# A nanobody against the helix and strand face of a FeoA-like protein

The nanobody covered a surface where a helix ran beside an exposed strand, with a charged patch of strand and loop to one side. That surface belonged to a ferrous iron transporter FeoA-like domain-containing protein from Bacillota. All structures and binding effects described here were computed, and none was measured.

Target sequence: MSIDGGCLSLISLSDVSTGAYCHIAAVELEGLLRRRILDLGMIPGTLVKCVRRSAAGDPIAFAVRGSTIALRNEDARCIKVYPTN

Starting nanobody: AVQLQASGGGFVQPGGSLRLSCAASGFTVSSYNMGWFRQAPGKEREFVSAIWGSDGYTYYADSVKGRFTISRDNSKNTVYLQMNSLRAEDTATYYCARGGPGFIFVINDASEYDVWGQGTQVTVSS

This is the structural model for those sequences.
Amino acid sequence: MSIDGGCLSLISLSDVSTGAYCHIAAVELEGLLRRRILDLGMIPGTLVKCVRRSAAGDPIAFAVRGSTIALRNEDARCIKVYPTN
Amino acid sequence: AVQLQASGGGFVQPGGSLRLSCAASGFTVSSYNMGWFRQAPGKEREFVSAIWGSDGYTYYADSVKGRFTISRDNSKNTVYLQMNSLRAEDTATYYCARGGPGFIFVINDASEYDVWGQGTQVTVSS
């Protein structure tokens, strides 16, 4: 569920600014990639921080539960999050 | 053949410095994520630092941040770990490693690295 212009905004993980936090809302990846993401603890409610972005915009590094995970932009785009200020 | 050769370990007093080298053959270091790990007796292998292949961005474990610097010299196909302000808890065998392929890479997880060098011993004691 997405709520814009009012209370909550749902954005893609790929749009989270460097240094910003977010909470996982949904993982829209499929297959083995989805399984891997969920196994790494990127499940609804999990706090994630965008650690850095490469100059080319790909990959993006995220801190999750003590792991630092690099994802392609296209995979991060398929993960929806609630931004945290 | 693909190989990594770590060197530069030794004995050092607390507060001292050492520079570790990791010479690679059979592949280009700048095409891969490269990392340093360490293992003290009776402990699990621990992430120390990594350098991202494509743009040279660096990552550090919190315990070494501000004291250690990872770098690379692409003309020598070599990765370095400059270790300053050494402490007793830095005593370990240090290993360099090459990151494996994949769309998802867990930078601080040793299981993500597919080529390992032989260790070089660093001992910090008074």
């Amino acid at each position: 569920m997405s709520i814009d212009g009012g209370c909550l905004s749902l954005i893609s993980l790929s749009d989270v600014s460097t240094g910003a936090y977010c909470h996982i809302a949904a993982v829209e990846l499929e297959g083995l990639l989805r399984r891997r993401i969920l196994d790494l603890g990127m499940i609804p409610g999990t706090l994630v921080k965008c650690v850095r972005r490469s100059a080319a915009g790909d990959p993006i590094a995220f801190a999750v539960r003590g792991s630092t995970i690099a994802l392609r932009n296209e995979d991060a785009r398929c993960i929806k999050v609630y931004p945290t200020n | 053949a693909v190989q990594l050769q770590a060197s530069g370990g030794g004995f050092v007093q607390p507060g001292g410095s050492l520079r570790l080298s990791c010479a690679a053959s059979g592949f280009t270091v700048s095409s891969y994520n490269m990392g340093w790990f360490r293992q003290a007796p009776g402990k699990e292998r621990e992430f120390v630092s990594a350098i991202w292949g494509s743009d040279g961005y660096t990552y550090y474990a919190d315990s070494v941040k501000g004291r250690f610097t990872i770098s690379r010299d692409n003309s020598k196909n070599t990765v370095y770990l400059q270790m300053n302000s050494l402490r007793a808890e830095d005593t370990a065998t240090y290993y360099c490693a090459r990151g494996g392929p994949g769309f998802i890479f867990v930078i601080n997880d040793a299981s993500e690295y597919d080529v390992w060098g032989q260790g070089t011993q660093v001992t910090v004691s008074s």

Residues are numbered sequentially along each chain, not by an antibody scheme. The binder's CDR3 lay along the target strand from Ser67 to Leu71 and reached the helix carrying Leu33, Arg36, Ile37 and Leu40. Its CDR2 faced target Arg52 and Pro59. Each step was made from, and compared with, the best design so far, called the baseline.

## Around target Arg52 and Arg72

The first step, Tyr57Asn + Ile104Leu, was predicted to impair binding. In the baseline, Tyr57 of CDR2 rested against target Arg52, while Ile104 of CDR3 sat among target Leu33, Arg36, Ile37 and Leu71. The variant could not be placed reliably on the target, so its contacts were unknown. Either the lost ring or the altered branching could have been responsible, and neither substitution was kept.

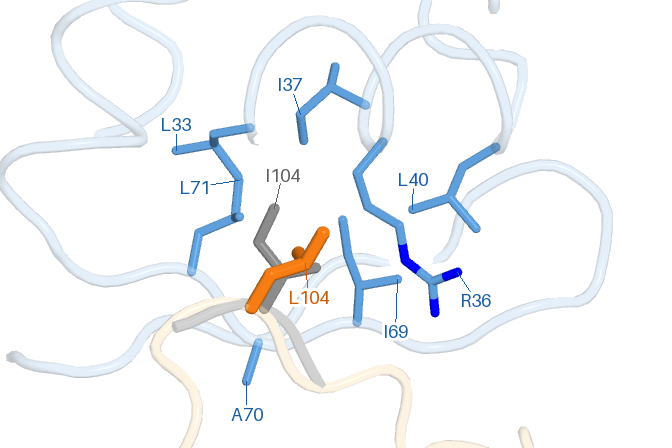
Ile104Leu is shown with the old side chain in gray, the new one in orange and target residues, including Leu33, Arg36, Ile37 and Leu71, in blue. In every panel, a dashed line is a polar contact in that particular model; only those that persist from model to model count as bonds in the text.

Tyr57Gln, made alone, also ranked worse, and its binding orientation was uncertain. A tyrosine ring offers a broad, flat surface to an arginine, and a flexible amide probably could not give target Arg52 the same support.

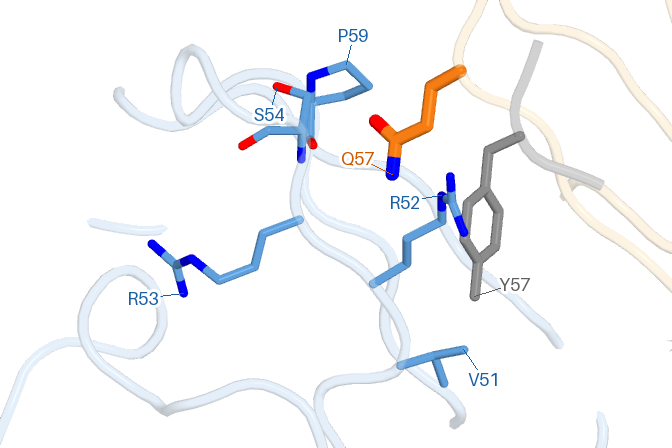
Tyr57Gln is shown with target Val51, Arg52, Arg53, Ser54 and Pro59.

With Phe103Ala in CDR3, the modelled interface improved. Phenylalanine had touched target Leu33 and Arg72, whereas alanine kept only the contact with Arg72. The lost contact did not itself explain the gain, although the bulky ring may have fitted awkwardly between helix and loop. Ala103 entered the baseline.

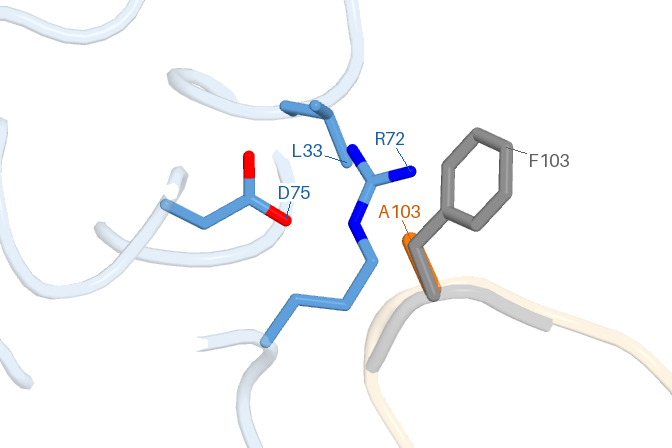
Phe103Ala is shown with target Leu33, Arg72 and Asp75.

Trp52Phe in CDR2 was predicted to stabilize the complex and was also carried forward. Both rings lay against target Pro59 and Ala70, so no change of partners accounted for the result. The smaller ring may simply have been easier to accommodate there.

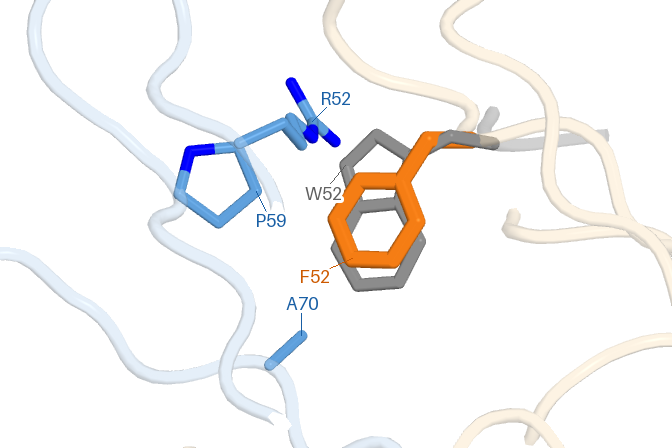
Trp52Phe is shown with target Arg52, Pro59 and Ala70.

## CDR3 along the target strand

Asn108Leu sharply reduced predicted binding. The binder's Asn108 had hydrogen-bonded to the backbone of target Gly66 and Thr68 and leaned on Ser67, where a loop entered the strand. The variant gave no dependable model of the complex. Leucine is similar in size, but its side chain cannot form hydrogen bonds, so it probably left those backbone groups without a partner.

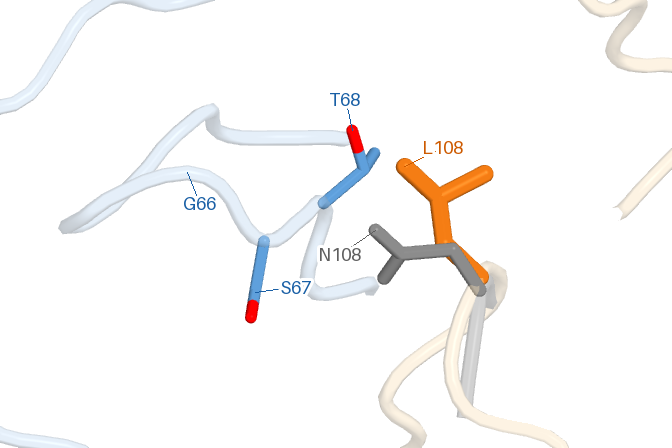
Asn108Leu is shown with target Gly66, Ser67 and Thr68.

Ala103Asp + Phe105Ser ranked far worse. Before the change, Ala103 touched target Arg72, and Phe105 was hydrogen-bonded to target Ala70, main chain to main chain. Afterwards the binder's position was unresolved. Aspartate might seem a natural partner for Arg72, but target Glu74 and Asp75 were nearby and could have repelled it. Serine could in principle keep a backbone bond, yet losing the ring may have loosened the loop. The two effects could not be separated.

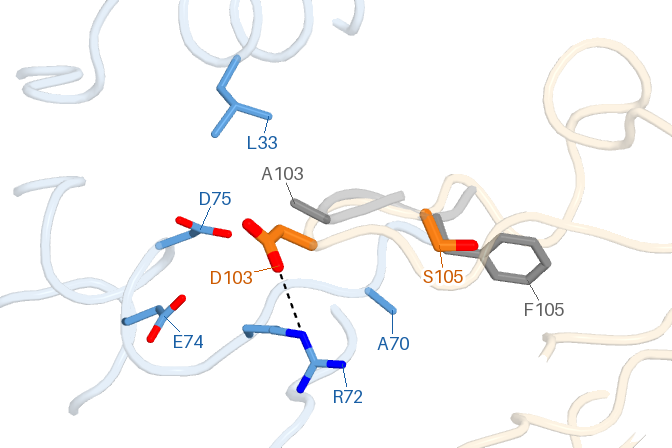
Ala103Asp + Phe105Ser is shown with target Leu33, Ala70, Arg72, Glu74 and Asp75.

Asn108Tyr was predicted to destabilize the complex severely, and no trustworthy placement emerged for it. Tyrosine can form hydrogen bonds, but its hydroxyl sits at the far end of a large ring, probably too far out to replace the amide at target Gly66 and Thr68. Together with the leucine result, this suggested that the site needed both short reach and polarity.

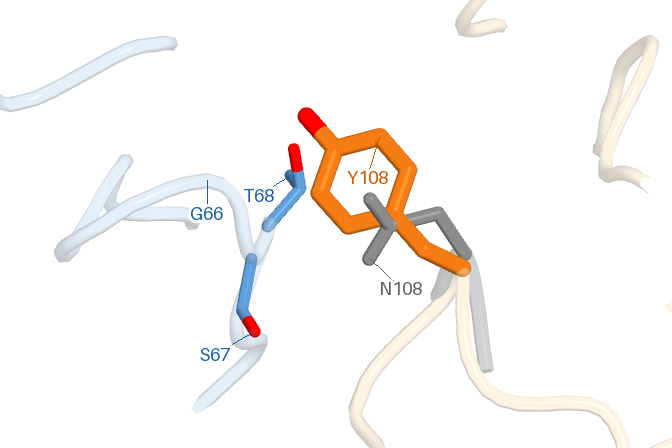
Asn108Tyr, laid onto the earlier design's pose, is shown with target Gly66, Ser67 and Thr68.

The modelled interface deteriorated with Val106Ser. Valine had bridged Leu40 on the target helix and Ile69 on the strand, whereas serine only grazed those residues and target Ser67 and Thr68. A small hydroxyl side chain was presumably poor cover for this hydrophobic patch, and the baseline kept its valine.

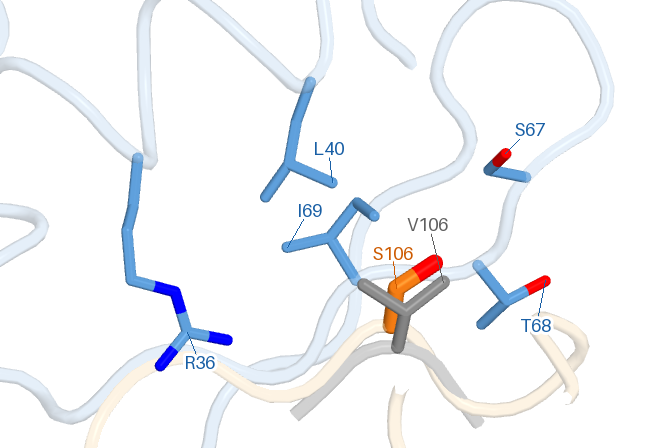
Val106Ser is shown with target Arg36, Leu40, Ser67, Thr68 and Ile69.

## The charged patch and the hydrophobic centre

Back in CDR2, Asp55Arg was predicted to impair binding. Aspartate had formed a salt bridge with target Arg52 and a hydrogen bond with target Ser54. Arginine paired with target Asp58 instead, and the surrounding contacts shifted. The binder's own Ser54 gained a hydrogen bond to that same Asp58, while its Tyr57 settled against target Ser54 and bonded to the backbone of target Ala55. In CDR3, Val106 lost its contact with target Ile69. The new interactions apparently did not repay those losses, or the cost of bringing a positive charge near Arg52.

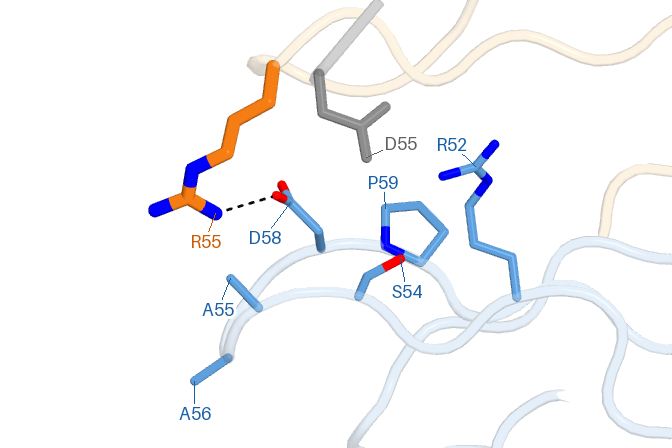
Asp55Arg is shown with target Arg52, Ser54, Ala55 and Asp58.

Predicted binding was also reduced by Tyr57His. Histidine stayed against target Arg52, as tyrosine had, and even added a hydrogen bond to it, so the contacts alone did not explain the decline. One reading, consistent with the amide variants, was that the large phenolic side chain suited this arginine better than smaller polar groups did.

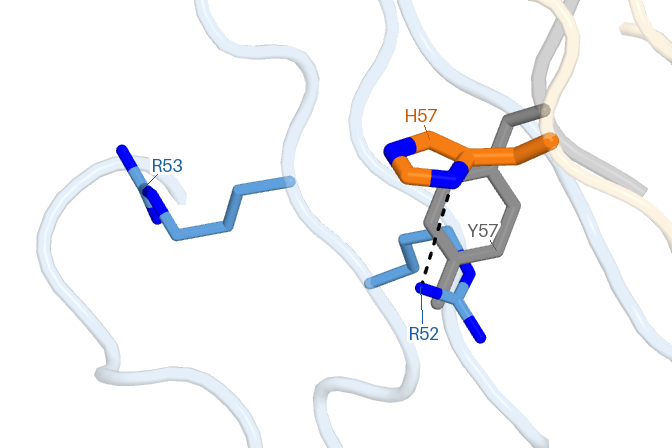
Tyr57His is shown with target Arg52 and Arg53.

Phe52Ile + Ile104Leu left predicted binding essentially unchanged, and the baseline stood. Isoleucine at position 52 gave up the ring's contacts with target Pro59 and Ala70 and found no lasting replacement. Leu104 retained target Leu33, Arg36, Ile37 and Leu71, reached Leu40 as well, and made a backbone hydrogen bond to Arg36. A loss in CDR2 may have cancelled a gain in CDR3, or both substitutions may have been nearly neutral. Leucine could at least occupy this pocket in the model, which cast more suspicion on Tyr57Asn in the first step.

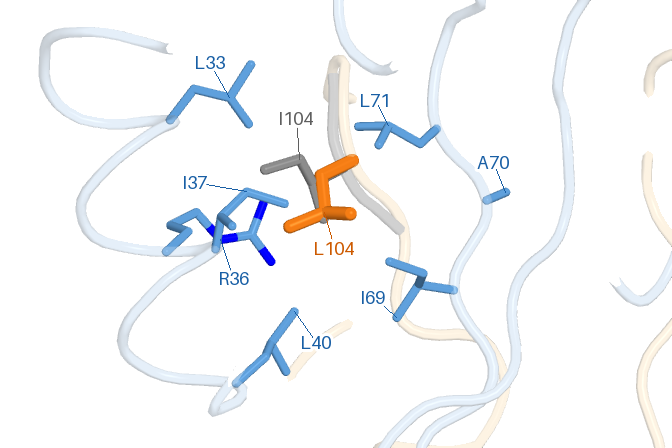
Ile104Leu is shown with target Leu33, Arg36, Ile37, Leu40 and Leu71.

Phe105Tyr ranked far worse. The phenylalanine residue had been tied to target Ala70 through its backbone, a bond that tyrosine should be equally able to make, yet the variant could not be positioned with any certainty. The contacts offered no explanation. Since the pair containing Phe105Ser had also fared badly, a purely nonpolar ring may have been needed to hold CDR3 in shape.

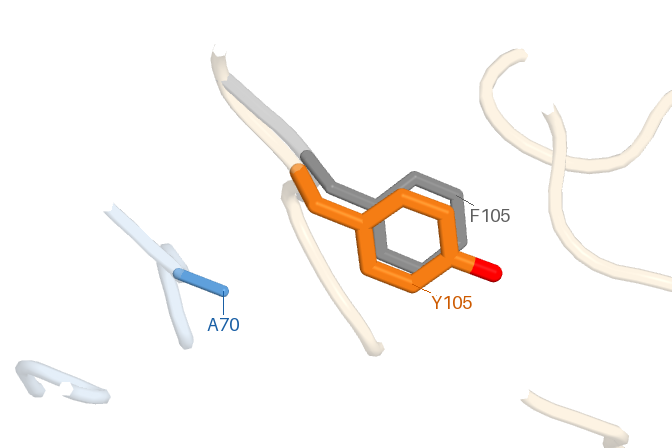
Phe105Tyr is shown with target Ala70.

With Phe52Glu + Thr58Pro, the modelled interface improved greatly, and both CDR2 substitutions joined the baseline. Phe52 had lain against target Pro59 and Ala70. Glutamate let go of Ala70, stayed on Pro59 and formed a salt bridge with target Arg52, which was already paired with the binder's Asp55. Its methylene groups could plausibly cover the proline while its carboxylate reached the arginine. Neither threonine nor proline at position 58 touched the target consistently, but proline may have stiffened the neighbouring backbone. The salt bridge was the more visible explanation, although neither substitution was tested alone.

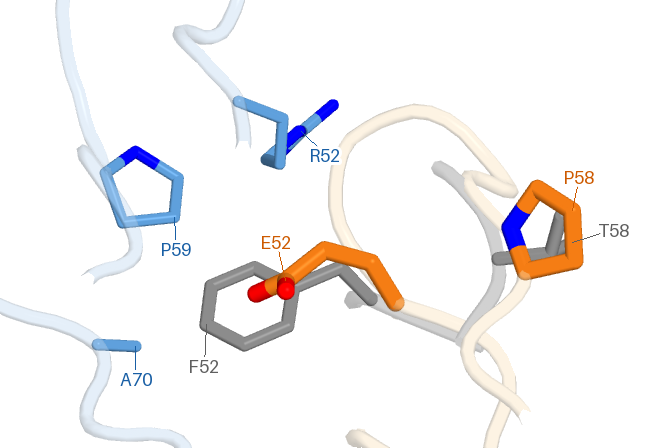
Phe52Glu + Thr58Pro is shown with target Arg52, Pro59 and Ala70.

## The target loops at the rim

Ala103Val made no appreciable difference to predicted binding, so alanine stayed. Valine touched target Arg72 just as alanine had. The position seemed to have room for a small branched side chain without gaining anything from it.

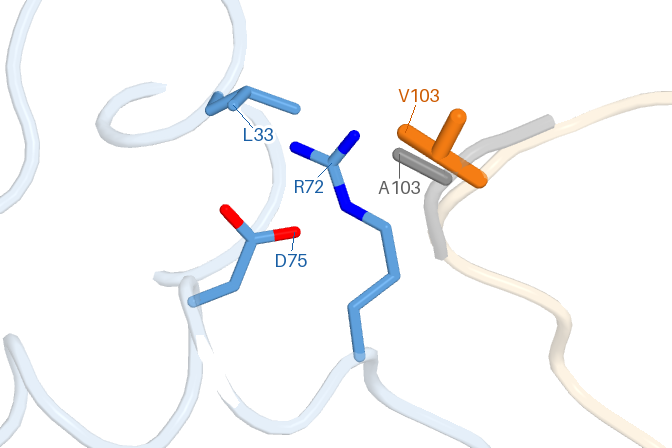
Ala103Val is shown with target Leu33, Arg72 and Asp75.

Tyr57Phe + Ala103Gly was predicted to destabilize the complex. Phe57 still rested on target Arg52, while Gly103 exchanged alanine's packing against target Arg72 for a hydrogen bond between the two backbones. Glycine may have made CDR3 too flexible, or the tyrosine hydroxyl may have mattered in a way the contacts did not reveal. The pair left that question open.

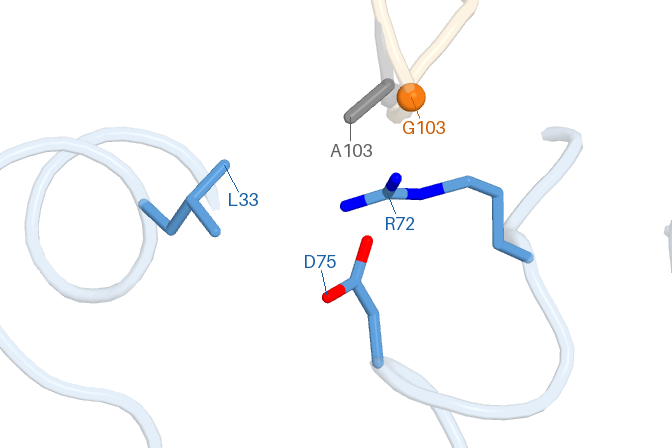
Ala103Gly is shown with target Leu33, Arg72 and Asp75.

Ser54Tyr in CDR2 ranked worse than the baseline. The binder's serine had only brushed target Asp58 and Pro59. Tyrosine made no persistent contact with the target, and the nearby Glu52 lost its packing against Pro59. The larger side chain probably disturbed the way CDR2 sat on this loop.

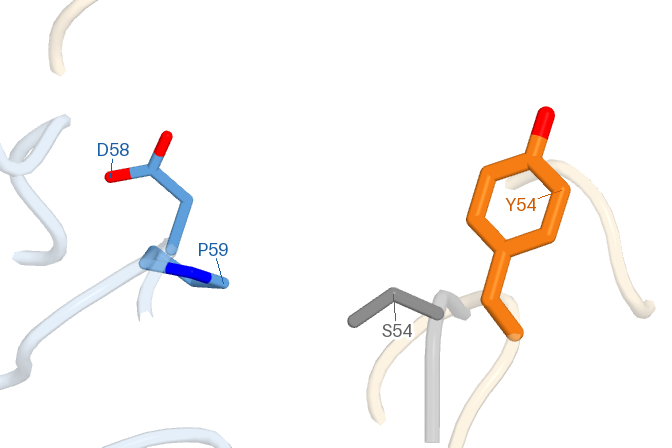
Ser54Tyr is shown with target Asp58 and Pro59.

## The interface as a whole

The best design of the series carried Trp52Glu + Thr58Pro + Phe103Ala relative to the starting nanobody. It ranked far better than the start, and its interface was predicted with confidence.

Final nanobody: AVQLQASGGGFVQPGGSLRLSCAASGFTVSSYNMGWFRQAPGKEREFVSAIEGSDGYPYYADSVKGRFTISRDNSKNTVYLQMNSLRAEDTATYYCARGGPGAIFVINDASEYDVWGQGTQVTVSS

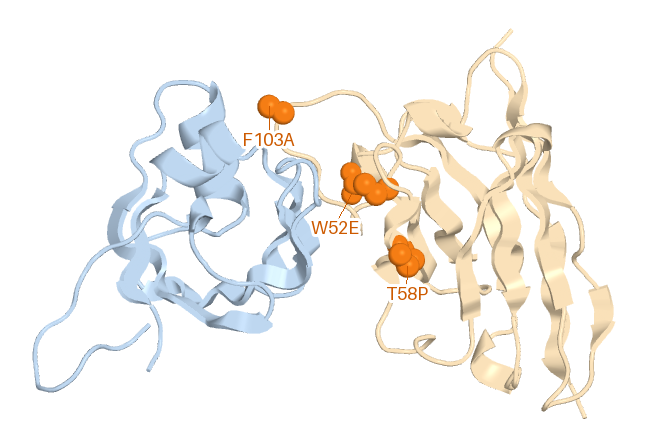
The whole final complex is shown with the target in pale blue, the binder in pale orange and the side chains that differ from the start as orange spheres.

In CDR2, the predictions favored surrounding target Arg52 with acids and aromatic rings. Binder Glu52 and Asp55 supplied the salt bridges, with Glu52 tested only alongside Pro58. Tyr57 and Tyr59 lay against the arginine, and Tyr59 also covered target Ala61 and Thr68.

In CDR3, they favored main-chain pairing with the target strand, from binder Phe105 to target Ala70 and from binder Ile107 to target Thr68, followed by the short amide of Asn108 bonded to the target backbone. Aliphatic side chains at binder positions 104 and 106 covered the hydrophobic surface between strand and helix, and binder Glu112 paired with target Arg36. Position 103 was best served by a small nonpolar residue, either alanine or valine.

The predictions disfavored a positive charge at binder position 55, smaller polar replacements for Tyr57, bulky rings at 54 or 103, and serine at 106. They weighed most heavily against replacing Asn108 or Phe105, even when the change was only a hydroxyl added to the phenylalanine ring.